Scientist: The target is a dynein light chain from flowering plants (Mesangiospermae): MPMHSSSSSSTLSRRQRPKSNDNGKSMSIEEEVKLAALAISLNVRLRSADMPFTMQEHALRYTRTLLLHPSPHRPNPTLLARFLKKEFDSVYGPAWHCVVGKSFGSFVTHSPGGFVYFSLESLSFLLFKTEVQLIKESVPTPAAR

The starting minibinder is: MIRVKPVPLNLKIPLQPVIEDGNKRTYAAMERLDGKLYVTQLTVYTDEETGKTYRDKRTYELE

A model of the two together, with the target as the first chain:
Amino acid sequence: MPMHSSSSSSTLSRRQRPKSNDNGKSMSIEEEVKLAALAISLNVRLRSADMPFTMQEHALRYTRTLLLHPSPHRPNPTLLARFLKKEFDSVYGPAWHCVVGKSFGSFVTHSPGGFVYFSLESLSFLLFKTEVQLIKESVPTPAAR
Amino acid sequence: MIRVKPVPLNLKIPLQPVIEDGNKRTYAAMERLDGKLYVTQLTVYTDEETGKTYRDKRTYELE
């Protein structure tokens, strides 16, 4: 089995400035520490996120509850994706999309603040938001009054 | 509502991977000591241009 060799163990610190991201929604130190503690407690690995801390916490905790079922009654990946998507549509508004599986590649366009990718047990969860448009024909404008 | 504060403790428990986000990896462990809860984070950054890694390790008290 090919093993990735250990990377260099340099201890050089490049603390010039951990610049906050240009989107202006970086998490605070307190939120980052809490997120790490949560990931340990739930045995989750966060792979990538552009999402407020509380929404990430919601996704992780809700997914853990879905997986509390004993093994033959645990929802399959498609049902897990449907539950997570529906929970997020209900709480945060449409349109959320969710992919669940053991191994997949992905590349998606998402609304700012609406993306999280994490692993729990042997499954990976991709959850992201896109914008909903009222289209097709001109819709009545509600601002007339 | 819970705040965290950095502390100069050196916890001995093993760290586990918790966050992998681009060129940033975070490993952490959590331990209760004397009724207080502590989290140690090791964050490893890889500079994509040079390939060098940089490390920052801190322990925080929660609550």
């Amino acid at each position: 089995m090919p093993m990735h060799s250990s990377s260099s163990s340099s201890t050089l610190s490049r603390r010039q400035r951990p610049k906050s991201n240009d989107n202006g929604k970086s998490m605070s130190i307190e939120e980052e520490v809490k997120l790490a503690a949560l990931a340990i407690s739930l045995n989750v690995r966060l792979r990538s996120a552009d999402m407020p801390f509380t929404m990430q916490e919601h996704a992780l905790r809700y997914t853990r509850t879905l997986l509390l079922h004993p093994s033959p009654h645990r929802p399959n990946p498609t049902l897990l994706a449907r539950f997570l998507k529906k929970e997020f549509d209900s709480v945060y508004g449409p349109a959320w999309h969710c992919v669940v599986g053991k191994s997949f590649g992905s590349f998606v366009t998402h609304s700012p603040g609406g993306f999280v990718y994490f692993s729990l047990e042997s499954l990976s969860f991709l959850l992201f938001k896109t914008e909903v448009q009222l289209i097709k024909e001109s819709v009545p404008t509600p601002a007339a009054r | 509502m819970i705040r965290v504060k950095p502390v100069p403790l050196n916890l001995k428990i093993p760290l586990q991977p918790v966050i992998e986000d681009g060129n940033k990896r975070t490993y952490a462990a959590m331990e209760r000591l004397d009724g207080k809860l502590y989290v140690t984070q090791l964050t490893v950054y890889t500079d994509e241009e040079t390939g060098k890694t940089y490390r920052d390790k801190r322990t925080y008290e929660l609550e």

Colleague: Nothing here is measured; all structures and effects on binding are computed predictions.

Scientist: Is the predicted effect of the binder changes Q16F+I19E on affinity positive, negative, or null?

Colleague: Strongly negative, so the starting design remains the template. There, Q16 rests on target I40, and I19 on target L35 and L46. The mutant has no reliable pose, possibly because a charge suits those leucines poorly, though either change could be responsible.

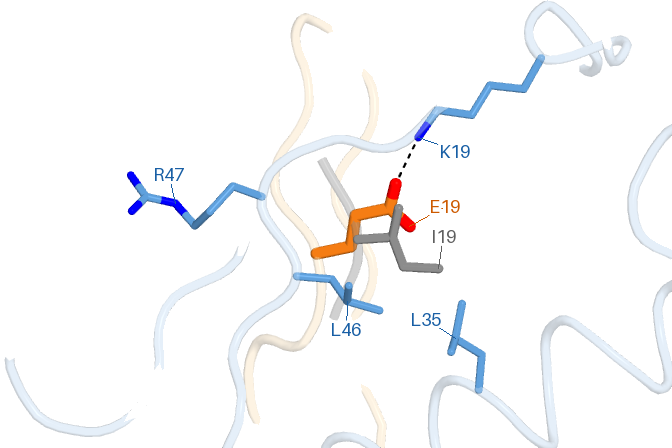
I19E beside target L35 and L46, with the old side chain gray, the new one orange and target residues blue. The close-ups each come from a single predicted structure, whose polar contacts are dashed; the text counts only contacts that most of the models share.

Scientist: Is V4N+Q41Y+Y60M neutral as far as binding goes?

Colleague: No, it's predicted to be detrimental. All three original side chains touch V33 on the target's helix. Disturbing that shared packing may be the cost, but the mutant's placement is too uncertain to tell.

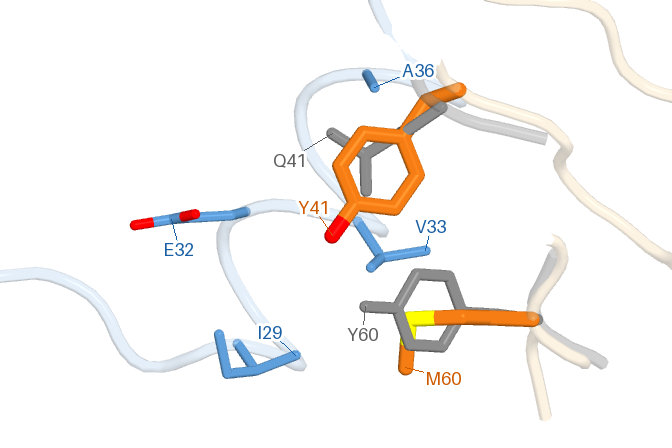
Q41Y+Y60M overlaid on the template's pose, near target I29, V33 and A36.

Scientist: How would you rate I2L+D47L+D56P?

Colleague: Very harmful, most likely, with no dependable pose. In the template, I2 makes a backbone hydrogen bond with target K34, D56 pairs with target R15, and D47 has no lasting contact. Proline removes the charge at 56 and may distort its strand, but isn't tested alone.

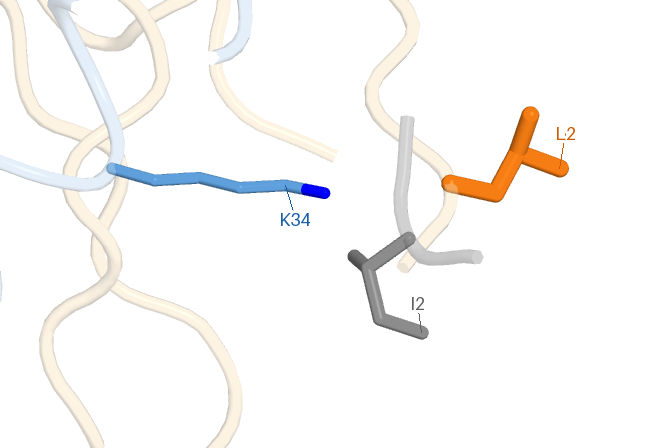
I2L overlaid on the template's pose, beside target K34.

Scientist: Is the modelled effect of D21N positive, negative, or null?

Colleague: Positive, and this becomes the template. Aspartate only grazes target R47, S48 and A49, whereas asparagine packs against A49 and hydrogen-bonds to its backbone. An amide can donate a hydrogen bond where a carboxylate cannot, which may explain the gain. Binder I19 and E20 also add packing on target A36 and R47, respectively.

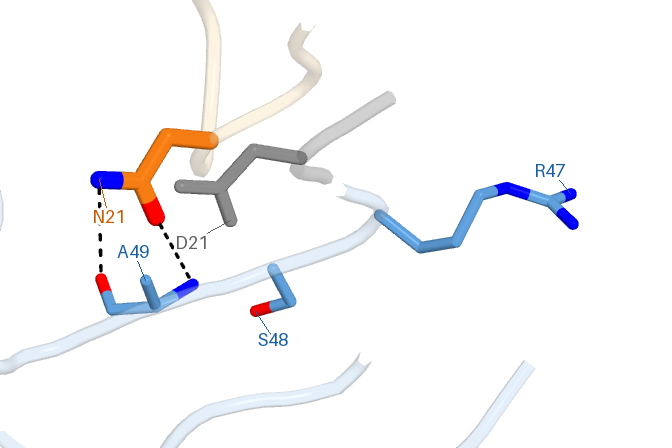
D21N alongside target R47, S48 and A49.

Scientist: Is V4L a neutral change?

Colleague: No, predicted binding weakens. Both side chains meet target E30 and V33, but binder Y60 loses target I29, while binder A28 gains target I40. The longer leucine may disturb nearby packing.

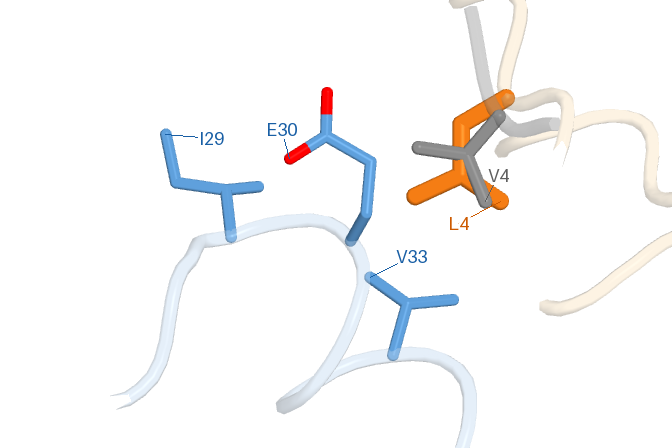
V4L near target I29, E30 and V33.

Scientist: Rate N21Y+N23F for binding.

Colleague: Harmful, by prediction. Tyrosine spreads across target L46 to A49 but gives up the hydrogen bond to A49, and binder I19 loses target A36. Binder position 23 goes from brushing target P18 to no stable contact. Broader packing may not repay the lost bond, although the changes aren't separated.

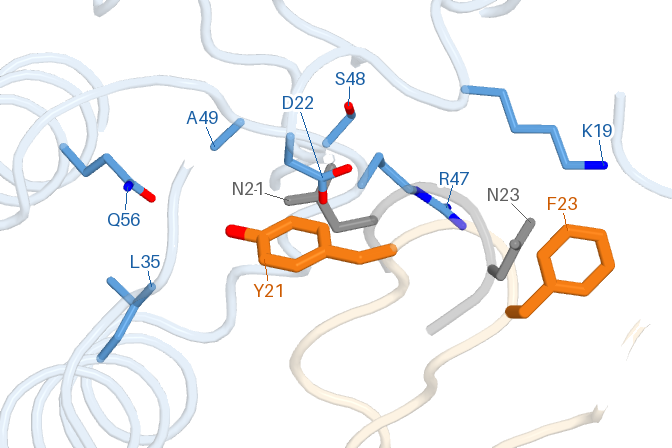
N21Y+N23F with target residues including R47, S48 and A49.

Scientist: What is the expected effect of I2M on affinity?

Colleague: Positive, so M2 joins the template. Isoleucine lies against target K34; methionine keeps that contact and recovers the backbone hydrogen bond seen at the start. Its flexible, unbranched side chain perhaps lets the binder's loop settle better.

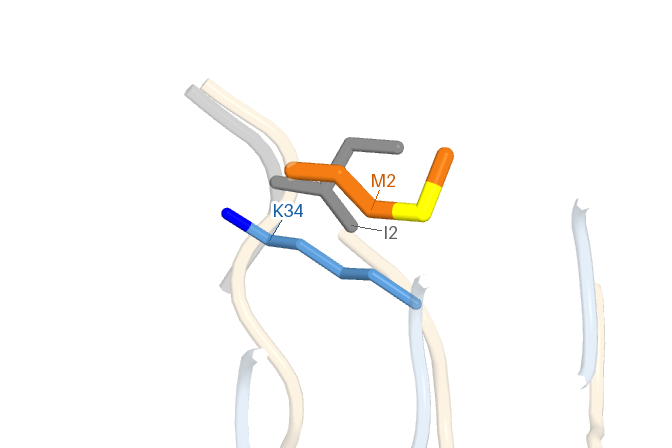
I2M beside target K34, with the old binder overlaid on the new pose.

Scientist: Is Q16I neutral for binding?

Colleague: Yes, about neutral in the prediction, and the template keeps Q16. Glutamine skims target I40 and N43, and isoleucine skims only I40, so there is probably little surface to bury. Binder N21 gains contact with target S48 without evident benefit.

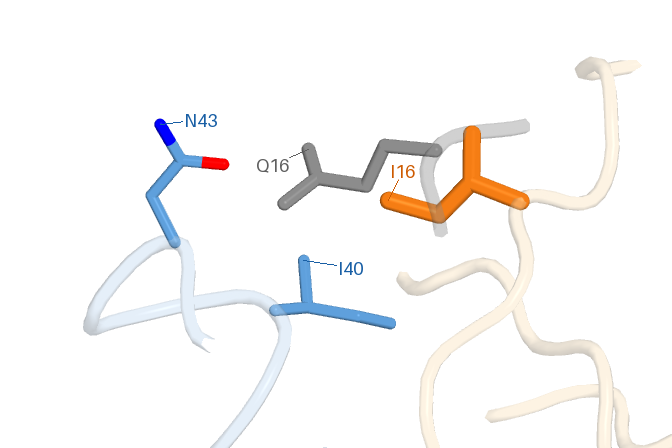
Q16I near target I40 and N43.

Scientist: How does P17Y+A28V+Q41M rate?

Colleague: Harmful, most likely. Binder position 17 stays on target R45, V28 packs more closely against target A36 and I40, and M41 adds target E32 and A36 to the existing V33 contact. However, binder V18 loses target A36, and binder E20 loses its salt bridge to target R47. The added bulk may compete with the binder's second strand, which carries both residues.

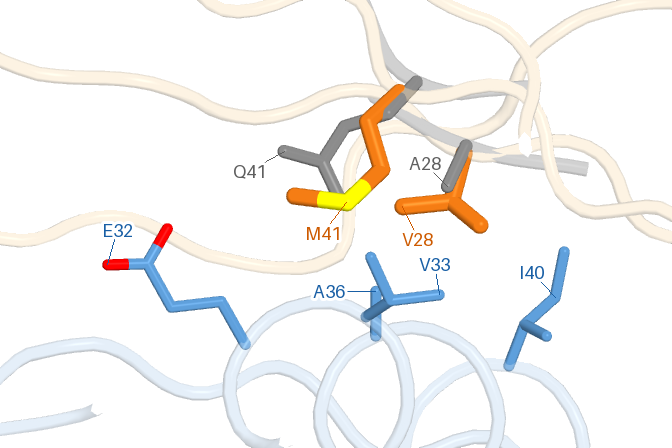
Q41M+A28V near target E32, V33, A36 and I40, with the old binder overlaid on the new pose.

Scientist: Is E20D positive, negative, or null for predicted affinity?

Colleague: Strongly negative. Glutamate forms salt bridges with target R45 and R47, while its backbone pairs with target L46 and S48. Aspartate keeps only the L46 bond, the binder shifts, and its N21 loses the bond to target A49. The charge is unchanged, so being one carbon shorter is the likely problem.

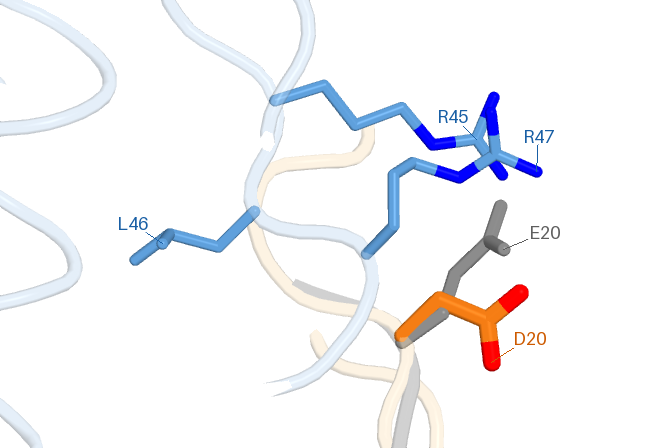
E20D beside target R45, L46 and R47, with the old binder overlaid on the new pose.

Scientist: Is A28L a neutral change?

Colleague: No, it's predicted to be highly detrimental. Alanine sits just within reach of target A36 and I40, and with leucine no convincing pose emerges. There is probably too little room against the helix.

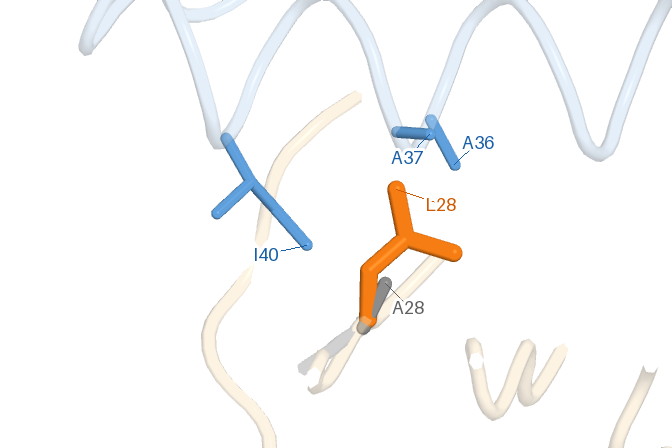
A28L overlaid on the template's pose, near target A36, A37 and I40.

Scientist: Rate I19L as a change to binding.

Colleague: Harmful, according to the model. Isoleucine touches target L35, A36 and L46, spanning helix and strand. Leucine loses A36 and the binder moves, suggesting that side-chain shape matters even at equal size.

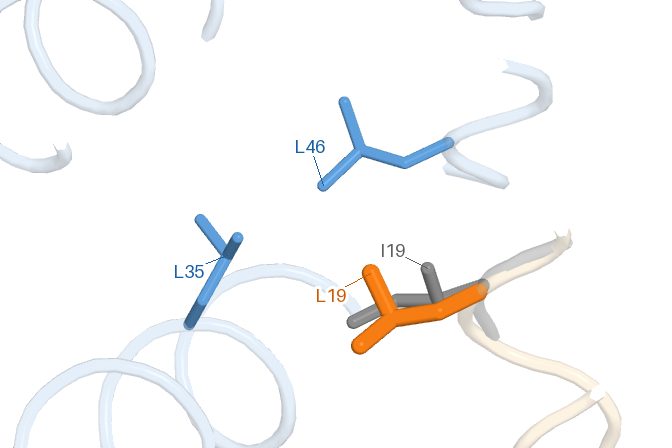
I19L beside target L35 and L46, with the old binder overlaid on the new pose.

Scientist: What is the computed effect of I19M+N21D+M30L on affinity?

Colleague: Negative. M19 keeps isoleucine's partners, but D21 gives up the hydrogen bond to target A49, and L30 holds target I40 while losing A37. Reversing the helpful D21N plausibly contributes, and the lost packing may too.

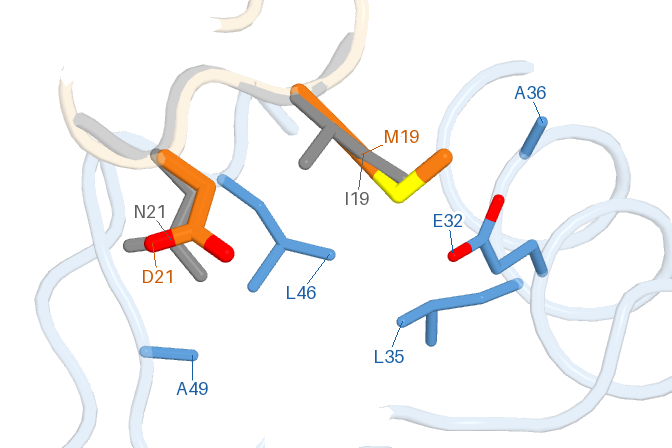
I19M+N21D near target L35, A36, L46 and A49, with the old binder overlaid on the new pose.

Scientist: Is V39F neutral as far as binding goes?

Colleague: No, it's expected to be very detrimental. Valine sits against target V33, and the mutant cannot be placed with confidence. A rigid aromatic ring is probably too large for this spot.

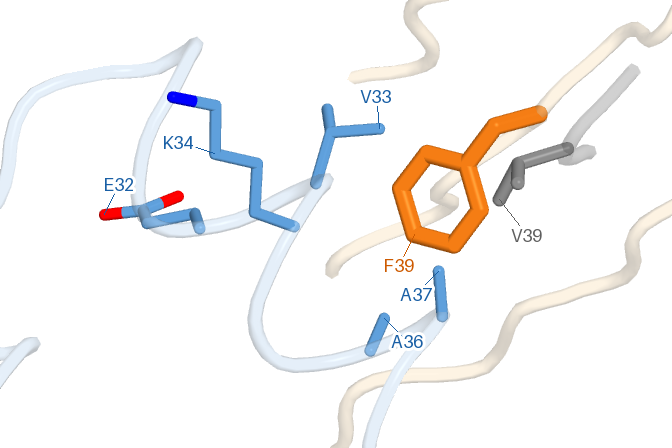
V39F overlaid on the template's pose, near target V33, A36 and A37.

Scientist: How would you rate V39L+Q41M?

Colleague: Beneficial, most likely, and both enter the template. Both old residues touch target V33. M41 stays there, while L39 reaches target A36 and A37, though binder Y60 loses target I29. Moderately sized aliphatic chains seem to suit this nonpolar helix face, but neither change can take sole credit.

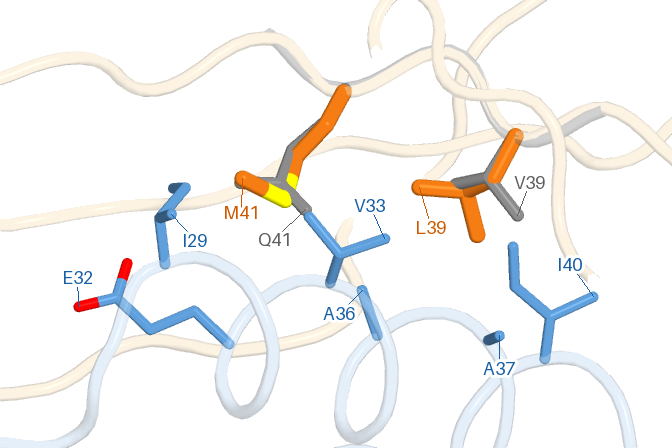
V39L+Q41M near target V33, A36 and A37, with the old binder overlaid on the new pose.

Scientist: Is the predicted effect of E48P positive, negative, or null?

Colleague: Essentially null, so the template stands. Neither residue in this binder loop makes lasting contact with the target. Binder L39 picks up target V33, to no clear advantage.

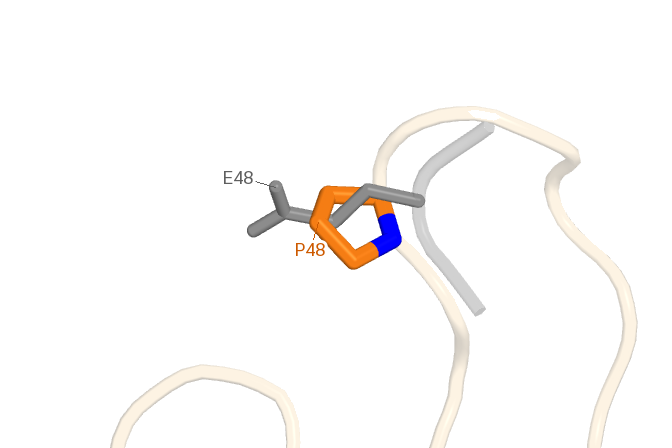
E48P, with no target residue close enough to draw.

Scientist: Is N10D+Y45I+E48P neutral?

Colleague: No, it's predicted to be beneficial, and all three are kept. Binder Y45 leans on target R17, a contact isoleucine loses, and loop positions 10 and 48 have no steady partner before or after. The contacts don't explain the gain, and E48P alone makes little difference.

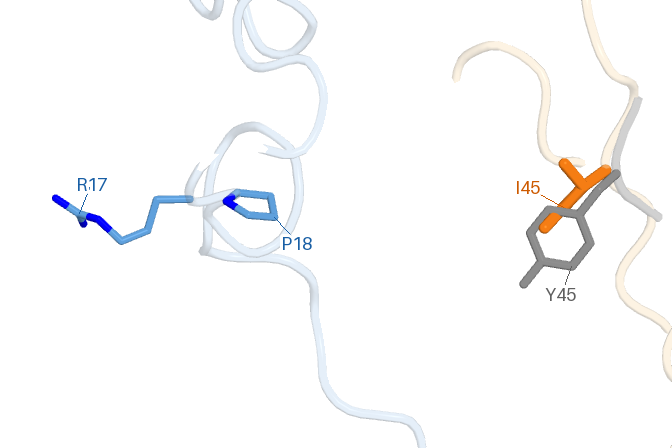
Y45I near target R17 and P18.

Scientist: Rate R3E+L39A for binding.

Colleague: Harmful, by prediction, so neither is kept. Binder position 3 trades a faint contact with target E30 for one with K34. Alanine loses leucine's packing on target A36 and A37 and only brushes V33. The pose shifts, bringing binder M41 onto target A36 and binder Y60 onto target I29, apparently without making up the loss.

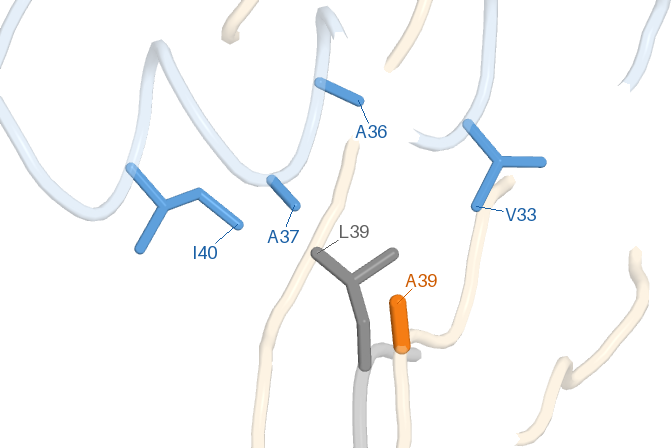
L39A near target V33, A36, A37 and I40.

Scientist: Which design is best overall?

Colleague: The one carrying I2M+N10D+D21N+V39L+Q41M+Y45I+E48P, predicted to be far better than the start, with a confidently modelled interface. Its sequence is: MMRVKPVPLDLKIPLQPVIENGNKRTYAAMERLDGKLYLTMLTVITDPETGKTYRDKRTYELE

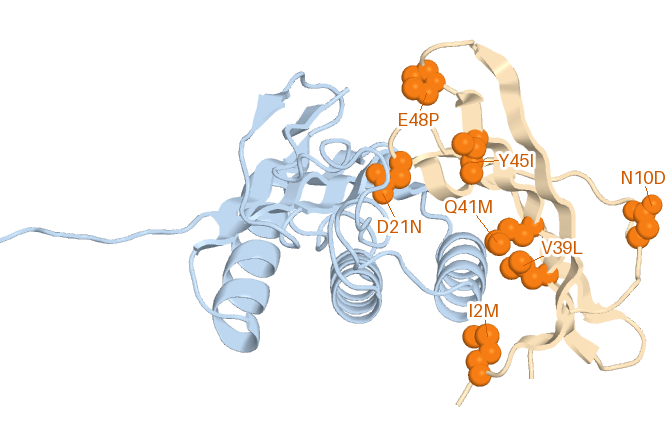
The final complex, with the target pale blue, the binder pale orange and side chains that differ from the start as orange spheres.

Scientist: What does this target want from a binder?

Colleague: The predictions favor a binder strand paired with the target's R45 to A49 strand. Binder V18 and E20 bond to the backbone of target L46, glutamate at 20 reaches both target arginines, and asparagine at 21 bonds to target A49. Isoleucine at binder position 19 links the target's strand to its helix.

Along that helix, they favor medium-sized nonpolar side chains: binder V4, V18, M30, L39 and M41, joined by Y60, cover target V33, A36, A37 and I40. Binder M2 holds target K34, and binder K24 pairs with target E32.

They disfavor shortening binder E20, placing leucine at 4, 19 or 28, and placing phenylalanine at 39. Mutants that replace N21 also fare worse, though each carries other changes. Extra packing seems a poor trade when it costs the polar bonds along the target's strand.